# What Helps a Minibinder Fit Profilin: Notes on One Interface

The target is profilin, a small actin-binding protein, here from the fungal class Dothideomycetes. The sequence used may be one domain of it.

Target sequence: MSWQAYVDQSLVGTGNIDKALICDVNGQTTWASSPDFSLTAAEMSAIAASFNDKSETKAVIANGVKVNGDKYMTIESTDDSLKAKKGKEGIVAYKTTQALLIAHHPDSIQTPNAFNSVVELGEYLKKVGY

The binder is an 83-residue minibinder built from helices.

Starting design: QSFKEWMHGLNALIFAVAMQYARQKGLSPKQRKALLEAIHAKAMENVHTPEGRRRFLEDMEKVFINLSPEIQAMFERLKREAN

Co-folded model of the target and the binder:
Amino acid sequence: MSWQAYVDQSLVGTGNIDKALICDVNGQTTWASSPDFSLTAAEMSAIAASFNDKSETKAVIANGVKVNGDKYMTIESTDDSLKAKKGKEGIVAYKTTQALLIAHHPDSIQTPNAFNSVVELGEYLKKVGY
Amino acid sequence: QSFKEWMHGLNALIFAVAMQYARQKGLSPKQRKALLEAIHAKAMENVHTPEGRRRFLEDMEKVFINLSPEIQAMFERLKREAN
């Protein structure tokens, strides 16, 4: 399936991401994911909801995010992106028109490098209608 | 296999090829974006007929060598489905 190729070749295959998934932009349904990287709808939708959170302090900033059962501290949240950390490991997320990209990077990779790889795919997906 | 589904697969292949090539050649972020746009533009000139689809895929294979087995498999699937 083409979504699995995006996860495997275009996210993990960059060398900046060890596990990733792509779901719908509202965080309801996973379209493809790496092995052993499974988010619940509650986990995905909390990230999706952060992009529309207009509160003075966003919920994800105040409470962090849960990803694949682990809690991460949110270090940045914008209208289309999220970065969160657990020690030296991190989570980066980027929304497109129809999709939400969520990726994990190991402690050997800097968060900006993982984020740049996700955004590069995300911008392409927007261009091709996703 | 509908044209929309075929195009979805082609778009995934284009991105994967461009990024693997860019890593092999050490291209800058600006160079990677330009390469991706050029490949996608060339694809859009050719995808409207079965022979255009096959020719485009064959031309990509001639230009982009030493691709991973996984990307080679994507080429083979898309060539089978190009009709």
């Amino acid at each position: 399936m083409s979504w699995q190729a995006y996860v495997d070749q275009s996210l993990v295959g960059t060398g900046n991401i060890d596990k990733a998934l792509i779901c719908d932009v509202n965080g309801q349904t996973t379209w493809a994911s790496s092995p052993d990287f499974s988010l619940t709808a509650a986990e995905m939708s909390a990230i999706a909801a952060s992009f529309n959170d207009k509160s003075e302090t966003k919920a994800v900033i105040a409470n962090g995010v849960k990803v694949n059962g682990d809690k991460y501290m949110t270090i940045e949240s914008t209208d289309d992106s999220l970065k969160a950390k657990k020690g030296k490991e991190g989570i980066v997320a980027y929304k497109t028109t129809q999709a939400l990209l969520i990726a994990h990077h190991p402690d050997s990779i800097q968060t900006p490098n993982a984020f740049n790889s996700v955004v590069e795919l995300g911008e392409y997906l927007k261009k091709v209608g996703y | 296999q509908s044209f929309k589904e075929w195009m979805h697969g082609l778009n995934a292949l284009i991105f994967a090829v461009a990024m693997q090539y860019a890593r092999q050649k050490g291209l800058s972020p600006k160079q990677r974006k330009a390469l991706l746009e050029a490949i996608h533009a060339k694809a859009m000139e050719n995808v409207h007929t079965p022979e255009g689809r096959r020719r485009f895929l064959e031309d990509m294979e001639k230009v982009f060598i030493n691709l991973s087995p996984e990307i080679q498999a994507m080429f083979e699937r898309l060539k089978r489905e190009a009709n």

Everything below is computed, not measured: a model predicts each complex, and the binding changes are judged from those predicted interfaces.

The starting design sits against two helical stretches of the target, one running from W3 to T14 and the other from E120 to V128, along with the chain ends at M1, S2 and Y130. The binder's helix 1 lies at the centre. Its F15 reaches S10, E120, L121 and Y124, while H8, G9, N11 and A12 cover the ground from S2 to V128. From helix 2, R32 forms a salt bridge with the target's E120 and L36 rests against Y124. Helix 4 adds E70 near Q9 and M74 near A5. This design is the first incumbent, the running best against which each mutant is compared.

## The middle of helix 1

The first mutant carries N11L and F15N, both on helix 1. It ranks far worse than the starting design, which stays the incumbent. In the incumbent, N11 makes a backbone H-bond to Y124 and touches V128, while F15 fills a largely nonpolar spot. The model finds no reliable placement for the mutant, so there are no new contacts to compare. Replacing a large aromatic ring with a small polar side chain probably hurts, but the pair cannot be separated.

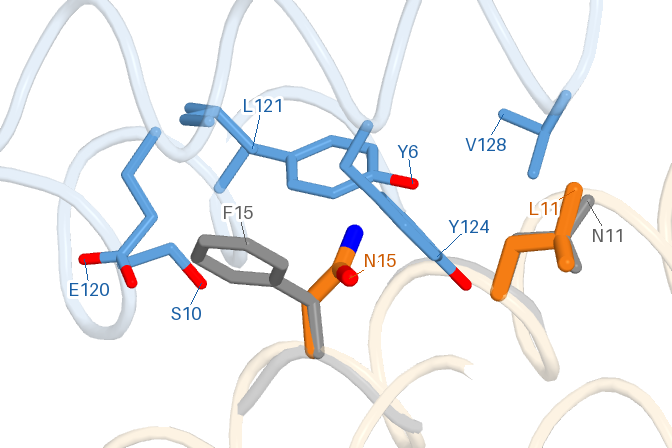
Close-up of N11L and F15N laid onto the earlier design's pose, old side chains gray, new ones orange, and target residues including E120, L121 and Y124 blue. These views use one predicted model apiece and draw its polar contacts as dashes; a bond that most other predictions lack is treated as absent in the text.

The next mutant combines G9A and A12I, one helical turn apart. In silico it performs about as well as the incumbent, which is kept. A9 loses the backbone H-bond to S2 but gains contact with M1. I12 gives up its backbone H-bond to Y6, yet its larger side chain reaches M1, S2 and A5 as well as Y6. Meanwhile H8 loses its H-bond to W3 and its contacts with S2 and Y130. Gains and losses plausibly offset each other.

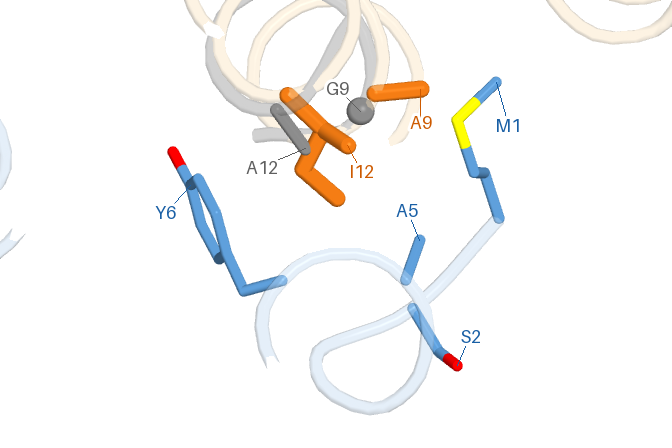
Close-up of G9A and A12I with the target's M1, S2, A5 and Y6.

F15Y and A16L come together in the next mutant. It is predicted to bind about as tightly as the incumbent, so nothing is carried forward. Y15 keeps S10, L121 and Y124, adds Y6, and forms an H-bond to the backbone of L121. L16 now rests on A5 and Q9, where A16 made only marginal contact. Against that, N11 loses its packing on Y124, and M19 its contact with E120. Tyrosine keeps the aromatic ring, which may be why the site accepts it.

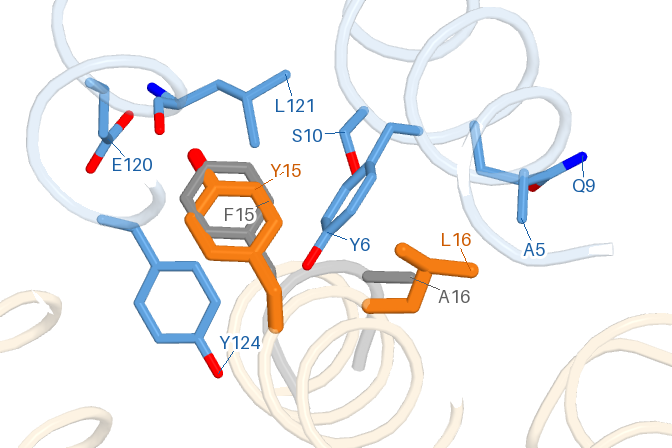
Close-up of F15Y and A16L with the target's A5, Y6, Q9, S10, E120, L121 and Y124.

## Around E120 and Y124

R32E changes a single residue on helix 2. This mutant ranks far worse, and the incumbent stands. R32 is positively charged and pairs with the target's negative E120; glutamate puts a second negative charge there. Repulsion is a likely reason, although the model gives no dependable pose that would show it.

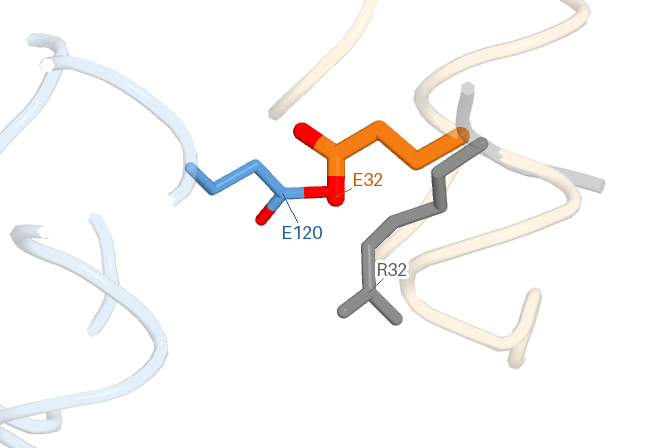
Close-up of R32E laid onto the earlier design's pose, with the target's E120.

F15D returns to the centre of helix 1, this time alone. The mutant underperforms the incumbent by a wide margin in silico and is dropped. The aromatic ring that met S10, E120, L121 and Y124 gives way to a small, negatively charged side chain. Losing nonpolar surface and placing negative charge near E120 could both contribute. Again, no trustworthy pose emerges.

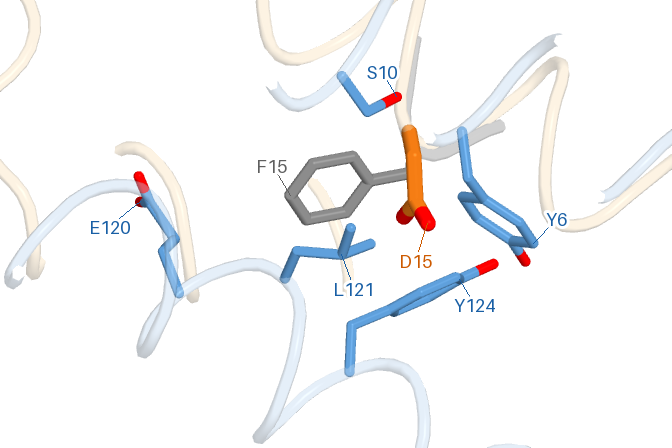
Close-up of F15D laid onto the earlier design's pose, with the target's Y6, S10, E120, L121 and Y124.

N11H is also a single mutation on helix 1. The mutant outperforms the incumbent in silico and replaces it, so H11 is carried forward. H11 still lies against Y124 and V128, though the backbone H-bond to Y124 disappears. Elsewhere, H40 on helix 2 gains an H-bond to Y124, and R32 packs against E120 while keeping its salt bridge. Histidine's larger, aromatic side chain may suit the surface beside Y124.

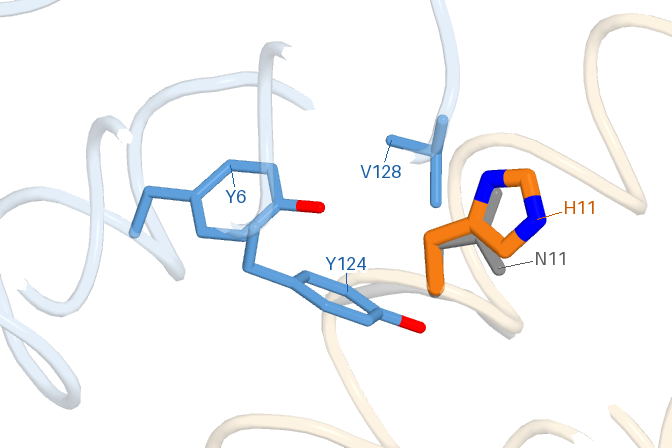
Close-up of N11H with the target's Y6, Y124 and V128.

R32Y tests the helix 2 arginine again. It is predicted to bind far more weakly than the new incumbent, which remains in place. Y32 only grazes E120, the salt bridge is gone, and M19 loses its own contact with E120. Tyrosine offers size and aromaticity but no positive charge, and charge appears to be what matters here.

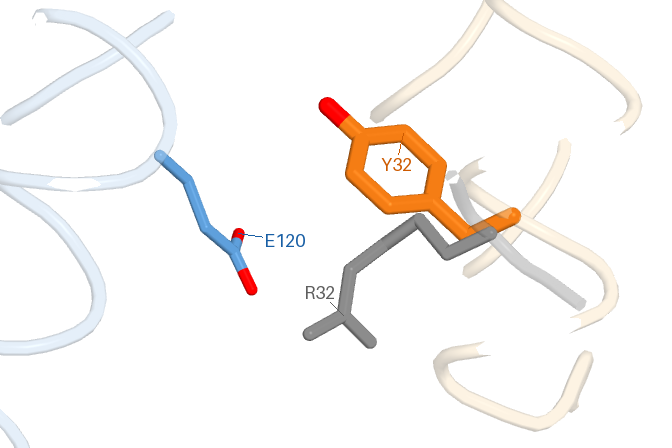
Close-up of R32Y with the target's E120.

## The flanks on helices 2 and 4

R77K swaps one positive residue for another on helix 4. The mutant ranks level with the incumbent, which is retained. Both side chains make only slight contact with the target's M1, so a charge-preserving change has little to disturb.

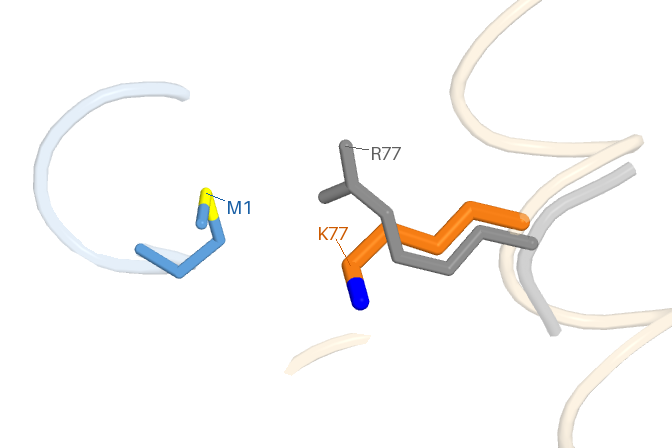
Close-up of R77K with the target's M1.

H40Q alters the helix 2 residue that bonds to Y124. The mutant ranks far worse, leaving the incumbent unchanged. H40 both H-bonds to Y124 and packs against Y124 and K127; Q40 only skims Y124, K127 and V128. Other contacts appear, including a salt bridge from E37 to K127, but they do not make up the difference. Losing the aromatic ring is a plausible cause.

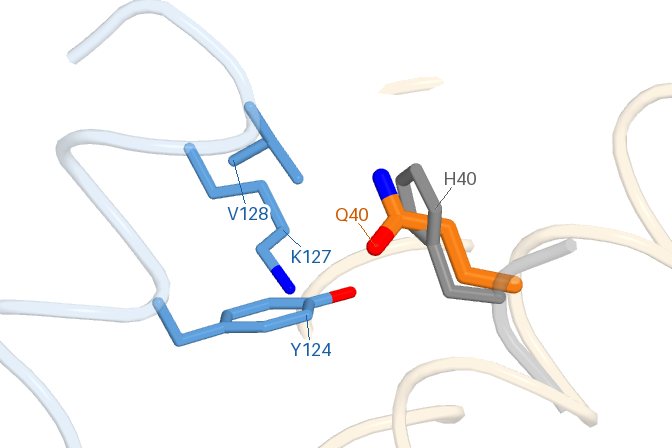
Close-up of H40Q with the target's Y124, K127 and V128.

M19H and M74I are paired, on helices 1 and 4. Together they underperform the incumbent badly, and neither is kept. H19 still touches E120, whereas I74 has only light contact with A5 and Q9. R32 loses its packing on E120, and E70 its contact with Q9. These losses fit a weaker prediction, but they do not show which mutation is responsible.

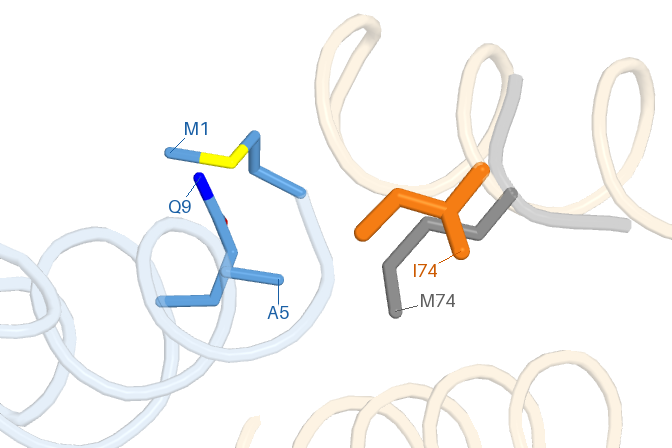
Close-up of M74I with the target's M1, A5 and Q9.

M74Y revisits helix 4 alone. This mutant is predicted to bind about as tightly as the incumbent, which holds its place. Y74 stays against A5, even as H8 loses Y6 and E70 loses Q9. The position seems to accept an aromatic side chain that preserves the main contact.

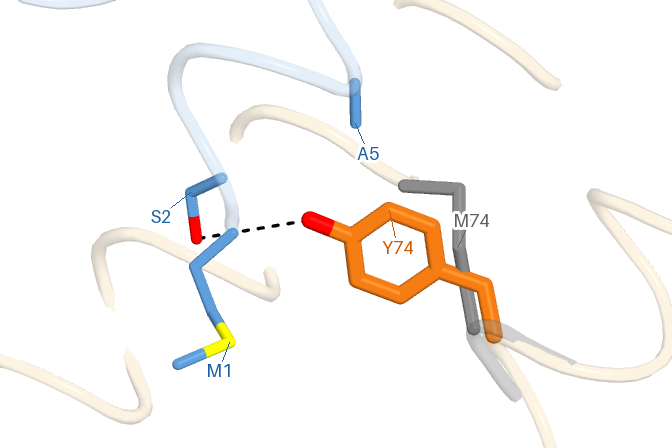
Close-up of M74Y with the target's M1, S2 and A5.

## The chain ends and neighbouring positions

H8F and A12I sit one turn apart on helix 1. The mutant ranks better than the incumbent and takes over, carrying both mutations forward alongside N11H. H8 touched W3, Y6 and Y130; F8 touches these and also M1 and S2. I12 trades a backbone H-bond to Y6 for wider contact with M1, A5 and Y6. More nonpolar surface against a largely nonpolar patch is the likely benefit. A12I gave no clear gain when paired with G9A, but that does not settle how the credit divides here.

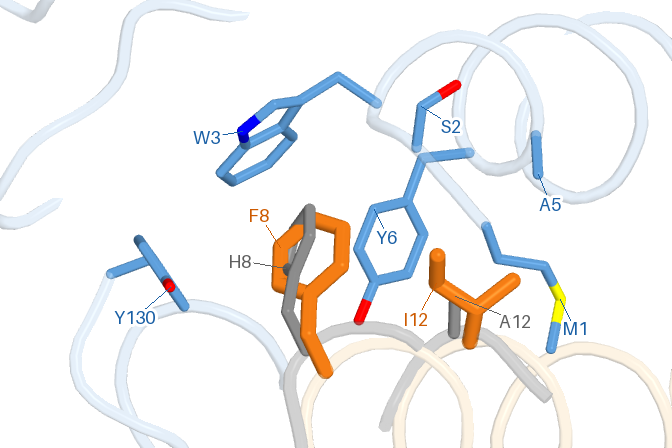
Close-up of H8F and A12I with the target's M1, S2, W3, A5, Y6 and Y130.

F15L is combined with E70R on helix 4. The mutant ranks far worse, so the incumbent stays. F15 had been resting on S10, E120, L121 and Y124, and E70 on Q9; the model now places neither replacement reliably. Leucine is nonpolar but lacks the aromatic ring, while E70R reverses a charge. The pairing leaves the cause open.

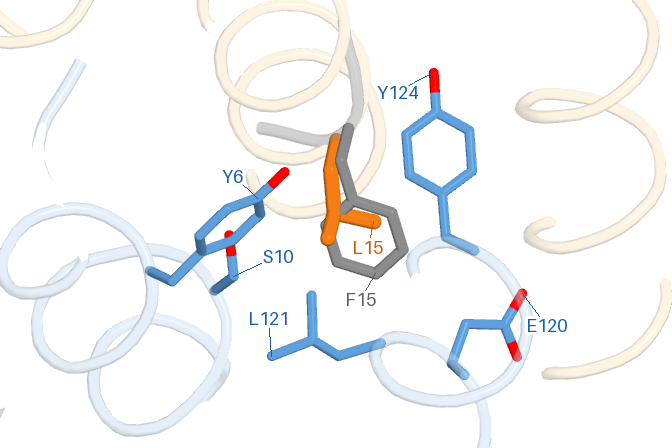
Close-up of F15L with the target's Y6, S10, E120, L121 and Y124.

R23Q and L78I make the next pair, on helices 1 and 4. In silico the mutant matches the incumbent, which is not replaced. Q23 loses R23's H-bond to the backbone of G13 and keeps only a faint contact with T14. I78 stays against M1, as expected for a similar nonpolar side chain, and M19 regains E120. The R23 contacts do not appear decisive.

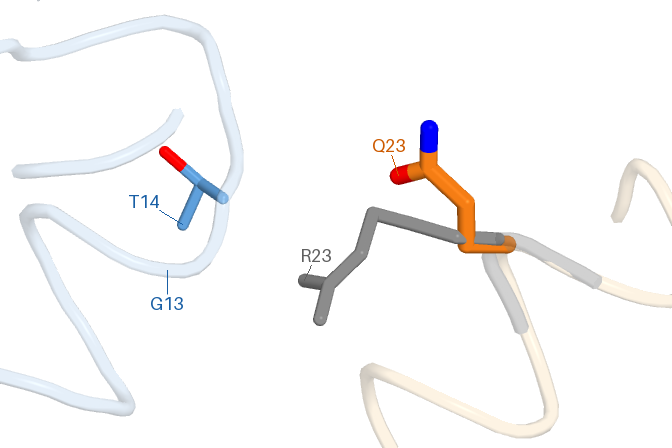
Close-up of R23Q with the target's G13 and T14.

## Helix 2 and the surface of Y124

L36N is a single mutation facing Y124. It is predicted to bind far more weakly, and the incumbent survives. N36 still rests on Y124, but H40 loses its H-bond to the same residue. Putting a polar side chain where a nonpolar one met an aromatic ring probably costs more than the contact list alone reveals.

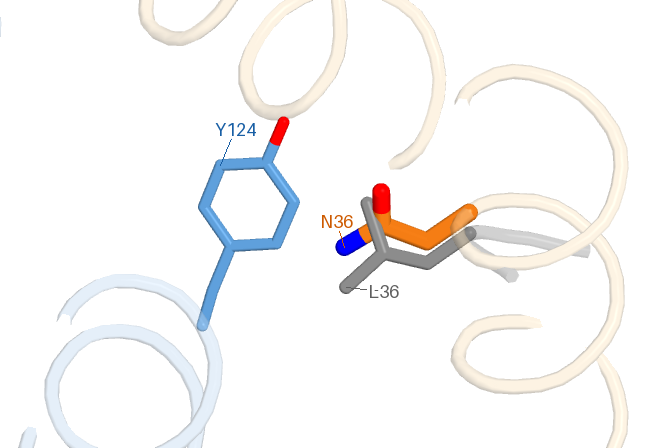
Close-up of L36N with the target's Y124.

F8S and L36F change helices 1 and 2 together. The mutant ranks far worse and is set aside. F8 spans M1, S2, W3, Y6 and Y130, and a small polar serine cannot cover that area. L36F keeps a nonpolar character, but without a dependable pose its share of the result remains unknown.

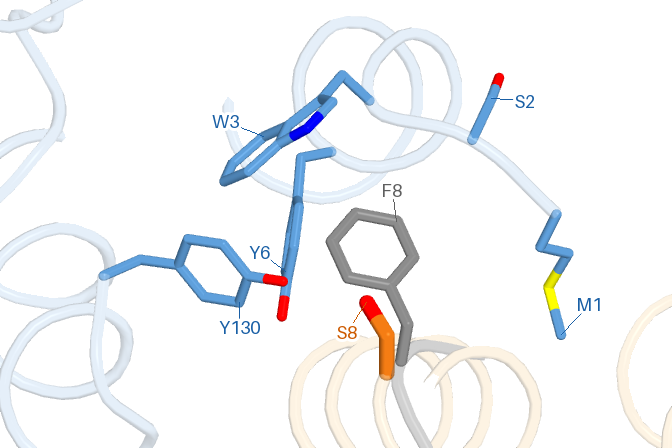
Close-up of F8S laid onto the earlier design's pose, with the target's M1, S2, W3, Y6 and Y130.

H40W returns to the residue beside Y124 and K127. The mutant performs about the same as the incumbent, which is kept. W40 loses the H-bond to Y124 but still packs against both target residues. H11 gains an H-bond to Y124, and E37 a salt bridge with K127. The large aromatic side chain may compensate for the missing H-bond.

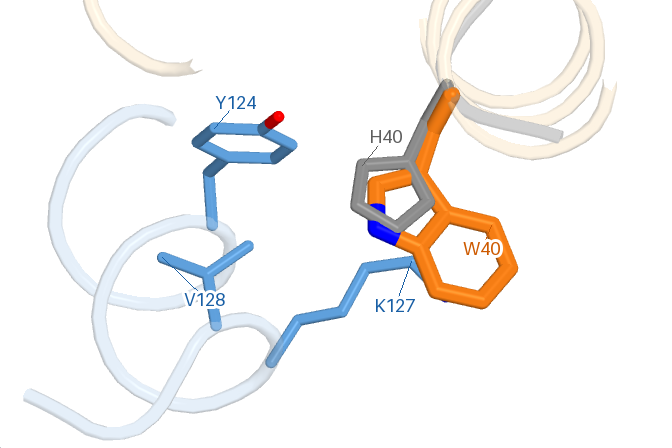
Close-up of H40W with the target's Y124, K127 and V128.

## What this target wants from a binder

The best design in the series is therefore the incumbent with H8F, N11H and A12I. It is predicted to bind far more tightly than the starting design, with a confidently modelled interface.

Best design: QSFKEWMFGLHILIFAVAMQYARQKGLSPKQRKALLEAIHAKAMENVHTPEGRRRFLEDMEKVFINLSPEIQAMFERLKREAN

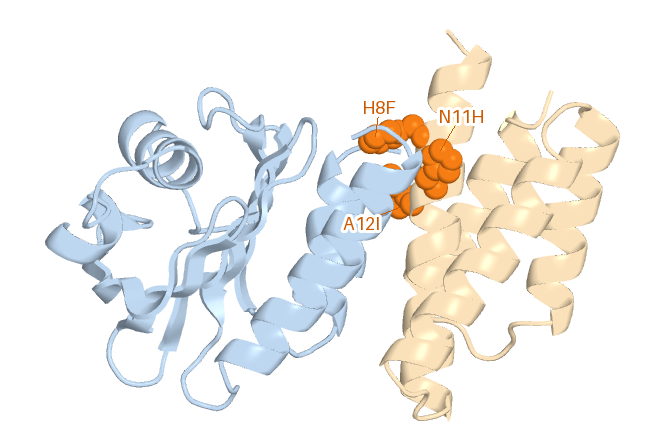
The whole complex, target pale blue and binder pale orange, with the side chains that differ from the start shown as orange spheres.

The predictions favor a nonpolar, partly aromatic face on helix 1. Position 15 looks central: phenylalanine works, tyrosine is tolerated alongside A16L, and aspartate fails alone. Asparagine and leucine fail only in combinations, so the case against them is less certain. At positions 8 and 12, phenylalanine and isoleucine are favored as a pair against M1, W3, Y6 and Y130. At position 11, histidine is preferred to asparagine; leucine there was never isolated.

On helix 2, position 32 calls for a positive charge opposite the target's E120, since both glutamate and tyrosine fail. Position 36 favors leucine over asparagine against Y124, with phenylalanine unresolved. Position 40 accepts histidine or tryptophan, but not glutamine.

The flanks are more forgiving: R77K and M74Y change little, as does R23Q with L78I. M74I remains uncertain because it came with M19H. Above all, the predictions advise against negative charge near E120 and against small or polar replacements at the nonpolar contacts around Y124.